Engineer: The target is a universal stress protein from Pseudomonadota, possibly a single domain: MADKKPDSPSHEPPRGPILVPVDFSAHSEAALLLASDFADGLGCKLAVLHVVHDPQNMPGYYARMAGKKTLTRMADIAGEMLDEFMAKVQKRHPERHALHKAEVLLVKGIPVTRILQVVEKEKASMVVMGSKGATGLRHLLLGSVAEQVLGLAKLPVTIVKEQPKY

The starting minibinder is: MRVFRLTVIYHDADGKLVETEMRVPPGGLARSVYEAQQEGARRVRAEVRKARRRGRSAREIRRVRPVVVEVEPERER

Backbone model:
Amino acid sequence: MADKKPDSPSHEPPRGPILVPVDFSAHSEAALLLASDFADGLGCKLAVLHVVHDPQNMPGYYARMAGKKTLTRMADIAGEMLDEFMAKVQKRHPERHALHKAEVLLVKGIPVTRILQVVEKEKASMVVMGSKGATGLRHLLLGSVAEQVLGLAKLPVTIVKEQPKY
Amino acid sequence: MRVFRLTVIYHDADGKLVETEMRVPPGGLARSVYEAQQEGARRVRAEVRKARRRGRSAREIRRVRPVVVEVEPERER
């Protein structure tokens, strides 16, 4: 029987999880599926992250109070969406072990900032993100989360340019 | 059958974007991504050394960016 694990040299095994930010889009689903293949093939864990966006530009104490309640409600909704997204993907792919064992994280804030913070906290070995752009970095959407993470990250970033057919 | 194109992307010592396609054998995508990350890391380290030999500032050396690996499926035949 052929070895089903990738042959990882003792000097360079991946140790931390592969982090996959998702926004429930087809391109983030494609990234998640390939990242689960990477995690299975490399023998490391998968961490799936969704960042709930903060409210913007609210004045004073009133704005802070209103934003806090709005963000809590959005986090509940986002949590349900994330659960449904994961359940759907997991159901379609029962063979992807890392996908079914993935740590699922929901945090509030600015996506670029929180992605980088979670990278440090989880000691991620790689970030895998989806992209809608054409081949090459110059075709990424200007100012996109992926582009900003690429500019600031100090760890490997893999960009997936695949969208699943639905 | 799905076939993948794998591209290693980094900035060289002059700040220019370099894109290099890597071979992906059938069924070997996960291993190929790992190898591409390692190859890219080697290339970035070499570019950092080159930038230092050329007297680039610490700020300029930090612009030699970490490895990016793009994974793109090719059309099925």
């Amino acid at each position: 029987m052929a070895d089903k694990k990738p042959d990882s040299p003792s000097h360079e095994p991946p140790r931390g999880p592969i982090l996959v930010p998702v926004d429930f889009s087809a391109h983030s689903e494609a990234a998640l599926l390939l990242a689960s293949d990477f995690a299975d093939g490399l023998g490391c864990k998968l961490a799936v992250l969704h960042v709930v966006h903060d409210p913007q530009n609210m004045p004073g104490y009133y704005a802070r109070m209103a934003g806090k309640k709005t963000l809590t409600r959005m986090a509940d909704i986002a949590g349900e969406m994330l659960d449904e997204f994961m359940a759907k993907v997991q159901k379609r792919h029962p063979e992807r072990h890392a996908l079914h064992k993935a740590e699922v994280l929901l945090v509030k804030g600015i996506p670029v900032t929180r992605i980088l913070q979670v990278v440090e906290k989880e000691k991620a070995s790689m970030v895998v993100m989806g992209s809608k752009g054409a081949t090459g970095l110059r075709h990424l959407l200007l100012g996109s989360v992926a582009e900003q993470v690429l500019g600031l990250a100090k760890l490997p970033v893999t960009i997936v340019k695949e969208q699943p057919k639905y | 059958m799905r076939v993948f194109r794998l591209t290693v992307i980094y900035h060289d010592a002059d700040g220019k974007l370099v894109e290099t396609e890597m071979r992906v054998p059938p069924g070997g995508l996960a291993r190929s991504v790992y190898e591409a990350q390692q190859e890219g890391a080697r290339r970035v380290r070499a570019e950092v050394r080159k930038a230092r030999r050329r007297g680039r500032s610490a700020r300029e050396i930090r612009r030699v960016r970490p490895v990016v690996v793009e994974v793109e499926p090719e059309r099925e035949r």

Where does it sit?

Analyst: Its third strand pairs with a target strand, and its first helix lies against a neighbouring, largely hydrophobic surface. All structures and outcomes here are computed, not measured. Each mutant builds on the best design so far, the reference.

Engineer: What about A30H+V67F+V71Y? Binder Ala30 and Val67 graze the target, while Val71 makes backbone hydrogen bonds with target Ile159 and Lys161.

Analyst: It ranks worse, with no reliable pose. The larger rings may crowd the interface.

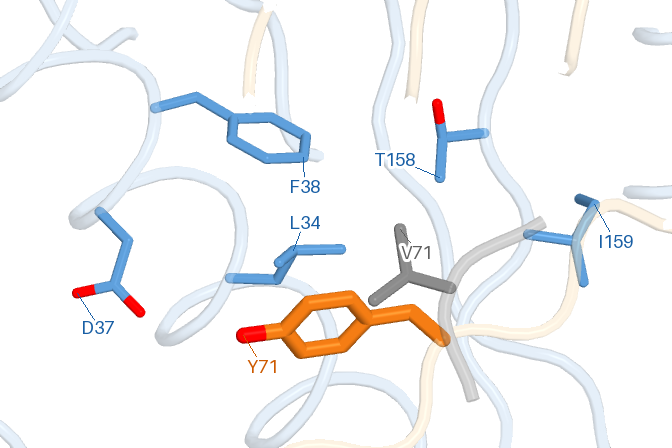
V71Y beside target Leu34, Phe38 and Ile159, with the old side chain gray, the new orange and target residues blue. Each close-up shows one of several predicted models, with close polar atoms joined by dashes; some don't hold up in repeat predictions, and the text doesn't count them.

Engineer: And L17N+L29N+Q37N? The leucines touch target Leu137 and Leu34 respectively; Gln37 meets target Met126 and hydrogen-bonds to Thr158.

Analyst: The predicted effect is negative, and the binder's placement is uncertain. Asparagine is probably too polar to replace leucine and may lack glutamine's reach.

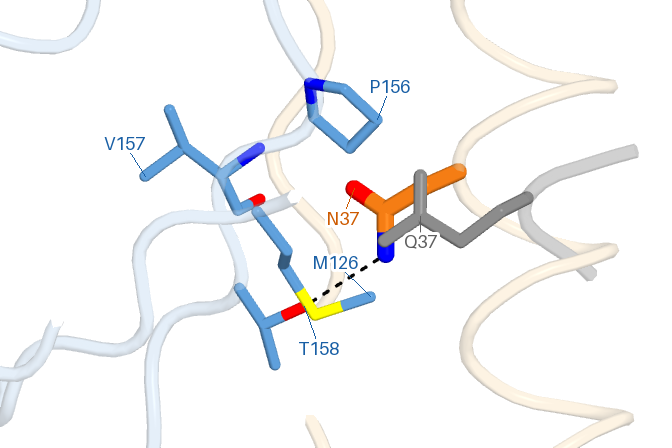
Q37N near target Met126 and Thr158.

Engineer: R2N+L29Y+V71I? Binder Arg2 forms a salt bridge with target Glu162, Leu29 touches target Leu34, and Val71 pairs with the target strand.

Analyst: It scores below the reference, without a dependable pose. Lost charge or added bulk could be responsible.

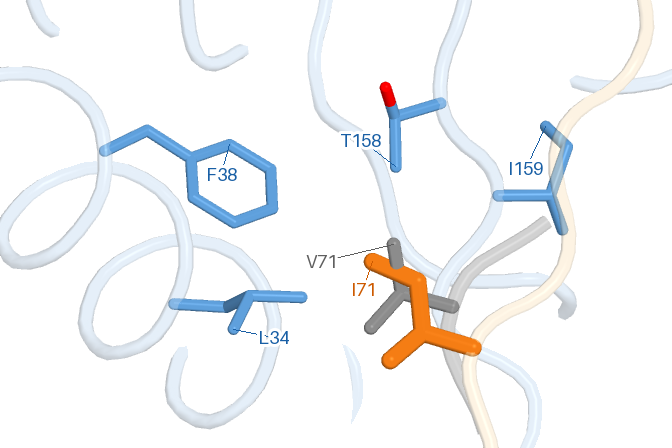
V71I near target Leu34, Phe38 and Ile159.

Engineer: P26F+Y34W+V67I? Loop residue Pro26 has no steady contact. Helical Tyr34 touches target Pro9 and Leu42 and hydrogen-bonds to Glu12. Binder Val67 brushes target Pro156 and Val157.

Analyst: This ranks far better and becomes the reference. The pose shifts. Trp34 hydrogen-bonds to target Glu12's backbone and nestles against Pro13, Pro14, Leu42 and Ser125. Binder Phe26 meets target Asp37, while Ile67 rests on target Pro156 and pairs with Val157's backbone. The broad indole plausibly suits the proline-rich loop, though no swap is isolated.

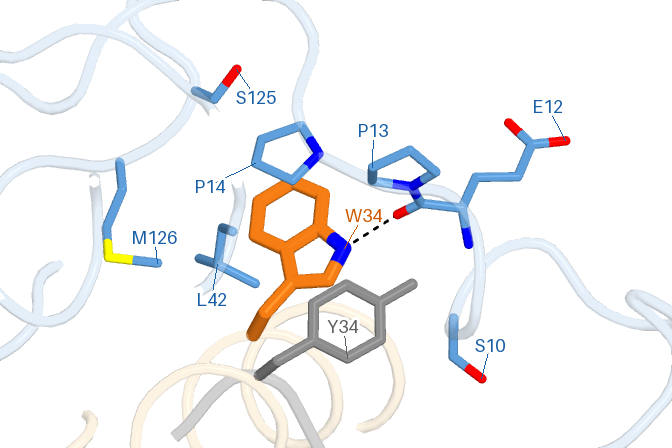
Y34W among target Glu12, Pro13, Pro14 and Leu42.

Engineer: T7V+F26M+V71L? Thr7 has no lasting contact, Phe26 touches target Asp37, and Val71 now also touches target Leu34.

Analyst: The predicted effect is strongly negative. Leu71 keeps its pairing and adds target Phe38 and Thr158, but the pose moves and binder Trp34 loses its hydrogen bond and target Pro13. Extra bulk at 71 may displace the helix.

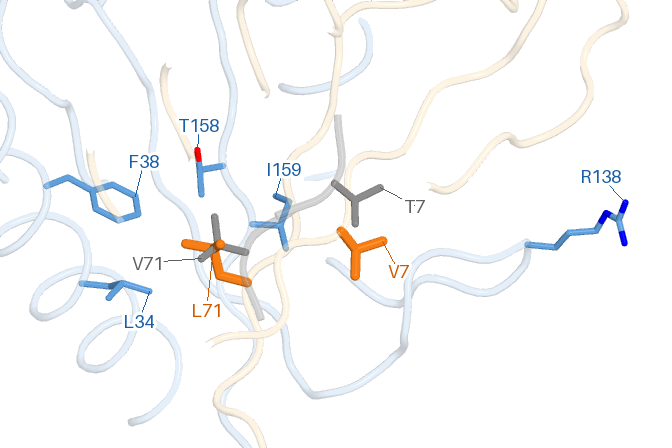
V71L and T7V with target Leu34, Phe38 and Arg138.

Engineer: R2K+W34Y+E70L? Trp34 holds the target's proline-rich loop; binder Arg2 and Glu70 form salt bridges with target Glu162 and Lys161 respectively.

Analyst: It scores far below the reference. Both bridges go, and Tyr34 retains only target Pro14 and Leu42. Leu70's contacts with target Leu137, Ile159 and Lys161 apparently cannot compensate.

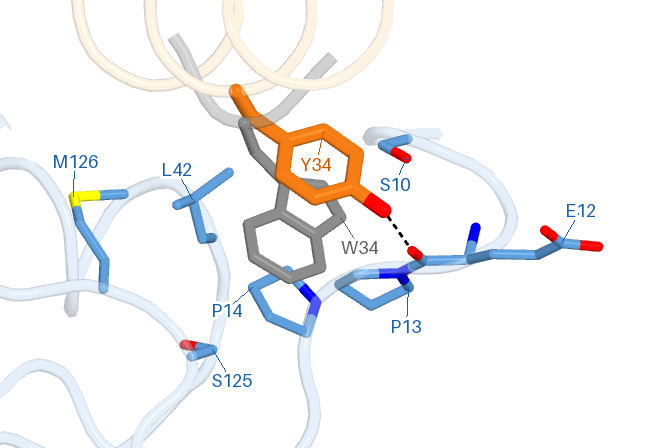
W34Y beside target Pro13, Pro14 and Leu42.

Engineer: R2K+V69E+V71I? Arg2 bridges to target Glu162, and both valines pair with the target strand.

Analyst: That is expected to reduce affinity sharply, and no trustworthy pose emerges. Burying a charge at 69 is one possible cost.

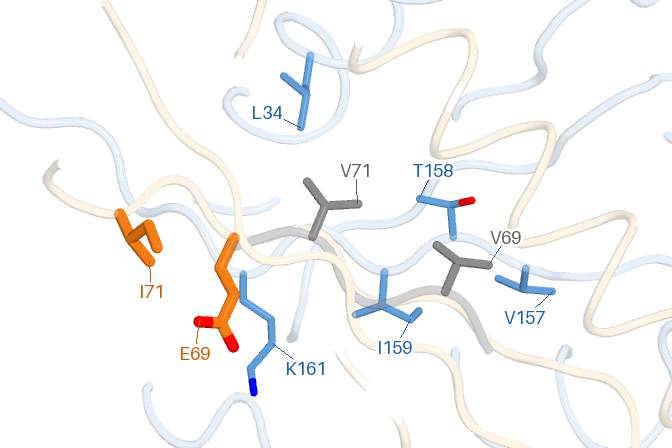
V69E and V71I laid onto the reference pose, near target Val157, Ile159 and Lys161.

Engineer: A41M+V69L+E70I? Helical Ala41 lacks steady contact, Val69 pairs with target Val157 and Ile159, and Glu70 bridges to target Lys161.

Analyst: The predicted effect is positive, so all three carry forward. Met41 reaches target Pro156, Leu69 adds target Thr158, and Ile70 still touches target Lys161, whose salt bridge passes to binder Glu72. The gain probably reflects added packing with charge pairing preserved.

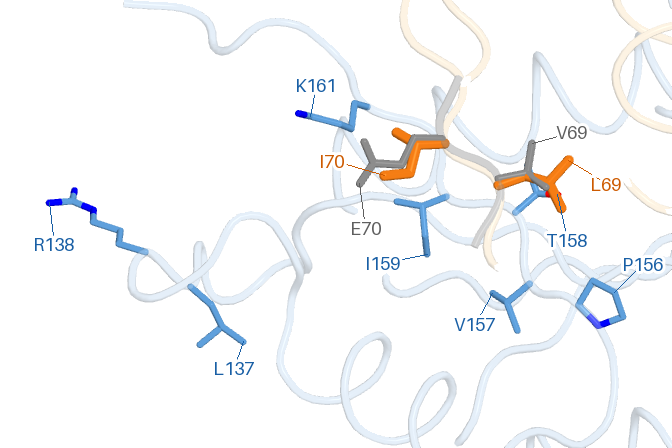
V69L and E70I alongside target Thr158 and Lys161.

Engineer: A36G+P73L+E74I? Pro73 skims target Lys161 and Gln163; the other two have no persistent contact.

Analyst: It scores above the reference and replaces it. None of the new residues steadily touches the target. Binder Ala30 gains target Gly41, but the contacts don't clearly explain the improvement.

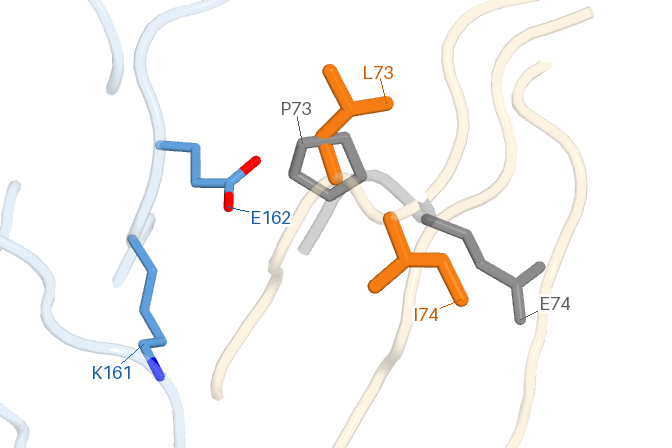
P73L and E74I near target Lys161 and Glu162.

Engineer: R31V+E35F+E72V? Helical Arg31 grazes target Leu42, Glu35 touches target His11, and Glu72 bridges to target Lys161.

Analyst: This mutant ranks far worse and cannot be placed confidently. With binder Glu70 already gone, losing Glu72 may leave that lysine without a charge partner.

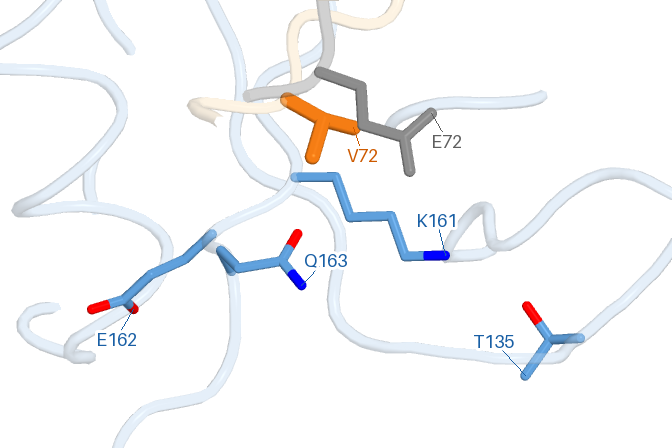
E72V near target Thr135 and Lys161.

Engineer: F4L+F26Y+L73F? First-strand Phe4 touches target Leu34, Phe26 meets target Asp37, and Leu73 has no regular partner.

Analyst: A large drop in affinity is predicted, with no reliable pose. Shrinking Phe4 might loosen hydrophobic packing, but the cause is unresolved.

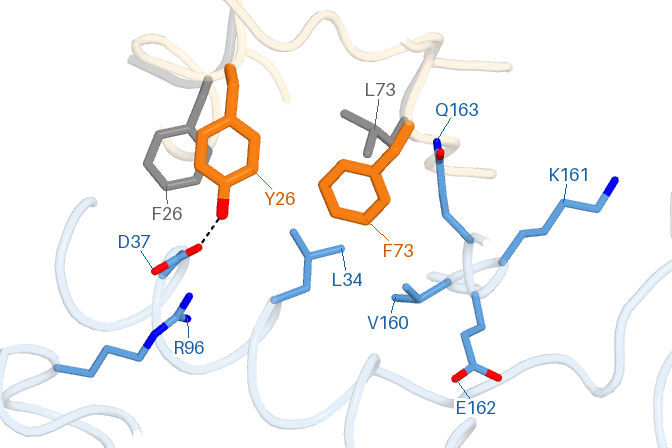
L73F and F26Y with target Asp37, Lys161 and Glu162.

Engineer: L17W+E19W+V71I? The first two, on the second strand, brush target Leu137. Val71 pairs with the target strand and touches target Leu34.

Analyst: It falls far below the reference, its pose uncertain. Two tryptophans may be hard to accommodate, as may a larger residue at 71.

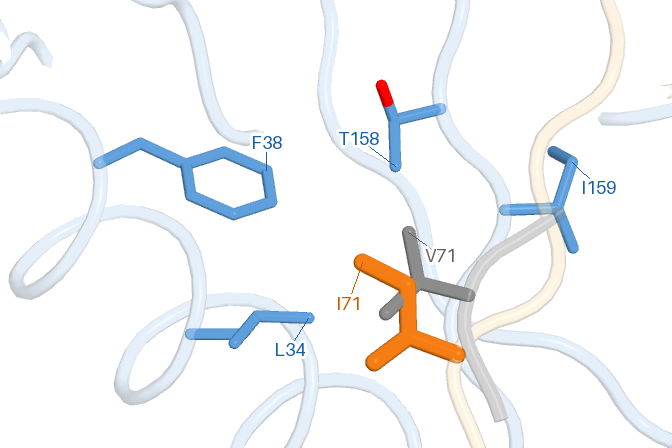
V71I beside target Leu34 and Thr158.

Engineer: R2V+L29K+R42K? Arg2 now lies near like-charged target Arg96, Leu29 touches target Leu34 and Phe38, and Arg42 hydrogen-bonds to target His11.

Analyst: The predicted effect is strongly negative, with no convincing placement. Putting lysine against a hydrophobic patch probably outweighs any relief from repulsion.

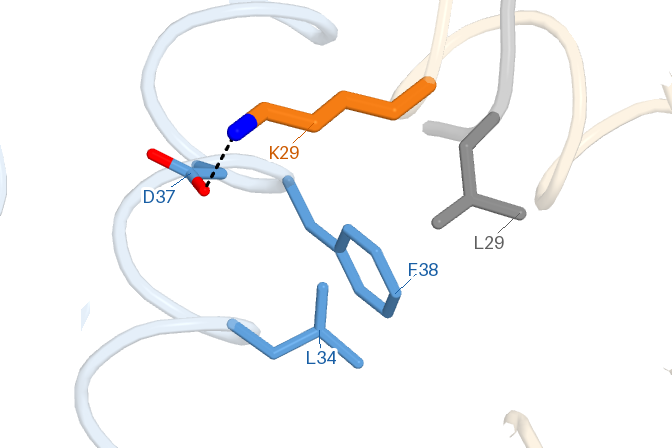
L29K near target Leu34, Asp37 and Phe38.

Engineer: Q37R+L69V+V71I? Gln37 now hydrogen-bonds to target Ser125's backbone and touches Pro156. Binder Leu69 and Val71 pair with the strand, touching target Thr158 and Leu34 respectively.

Analyst: It ranks far worse, without a settled pose. Arginine may not fit glutamine's niche, and valine may surrender packing at 69.

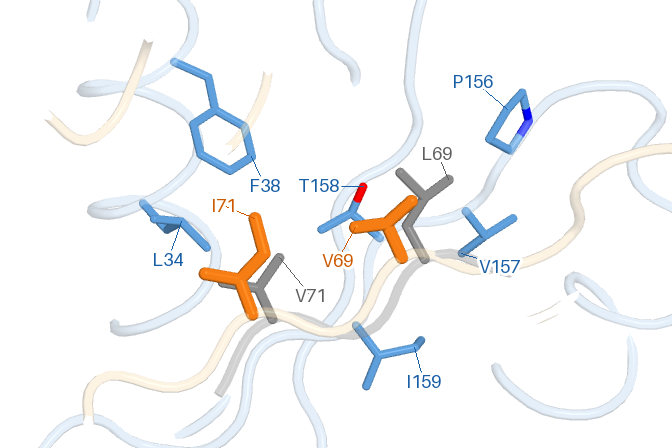
V71I and L69V with target Leu34, Thr158 and Ile159.

Engineer: E35A+V48I+V68A? Glu35 touches target His11, Val48 has no steady contact, and Val68 rests on target Leu150.

Analyst: This is expected to reduce affinity greatly. Ala35 loses its contact, and Ala68 only skims the target. Binder Trp34 gains target Arg15 but loses its hydrogen bond and both prolines. The trimmed side chains may have helped keep it seated.

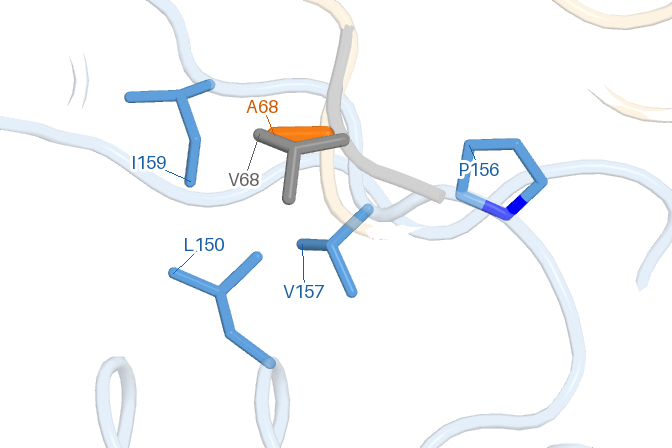
V68A beside target Leu150 and Val157.

Engineer: I9F+Q37L+I70Q? Ile9 touches target Leu137, Gln37 hydrogen-bonds to target Ser125, and Ile70 contacts target Leu140 and Lys161.

Analyst: It scores far below the reference. Phe9 merely grazes target Arg138, Leu37 touches target Met126 and Pro156 without the hydrogen bond, and Gln70 loses target Leu140. Binder Leu69 also leaves target Thr158. These losses probably add up.

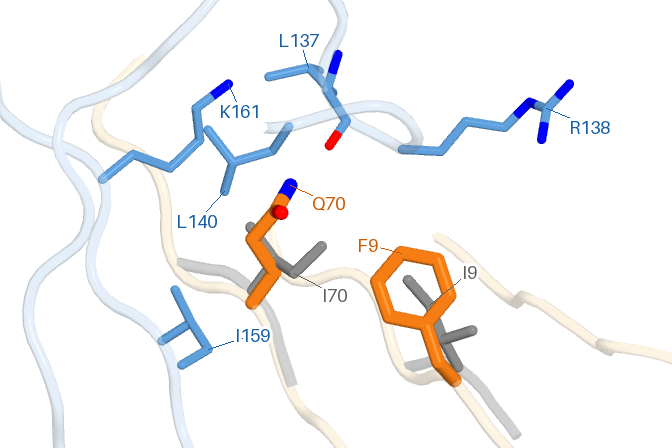
I70Q and I9F near target Leu137, Leu140 and Lys161.

Engineer: Which design is best overall?

Analyst: The one carrying P26F+Y34W+V67I, A41M+V69L+E70I and A36G+P73L+E74I. It ranks far better than the start, with a confident predicted interface: MRVFRLTVIYHDADGKLVETEMRVPFGGLARSVWEGQQEGMRRVRAEVRKARRRGRSAREIRRVRPIVLIVELIRER

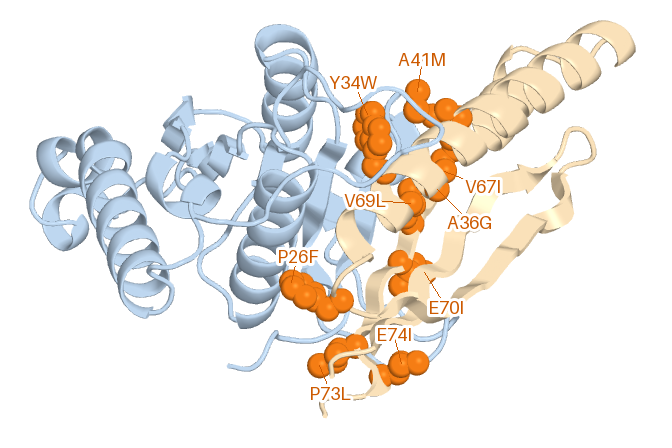
The final complex, with the target pale blue, the binder pale orange and side chains changed from the start as orange spheres.

Engineer: What does this target want from a binder?

Analyst: The predictions favor backbone pairing from binder positions 67, 69 and 71 to target Val157, Ile159 and Lys161. That binder strand carries hydrophobic Ile67, Val68, Leu69, Ile70 and Val71, followed by acidic Glu72 for target Lys161.

On the binder's helix, they favor Trp34 against the proline-rich loop, hydrogen-bonding Gln37, Met41 on target Pro156, and nonpolar Leu29 and Val33 over target Phe38. Binder Phe4, Ile9 and Phe26 extend the packing.

They disfavor polar or aromatic residues at 29, replacing Gln37, trimming Val68, and enlarging Val71, since every mutant doing so ranks worse. Because the swaps come in groups, each single-position preference remains an inference.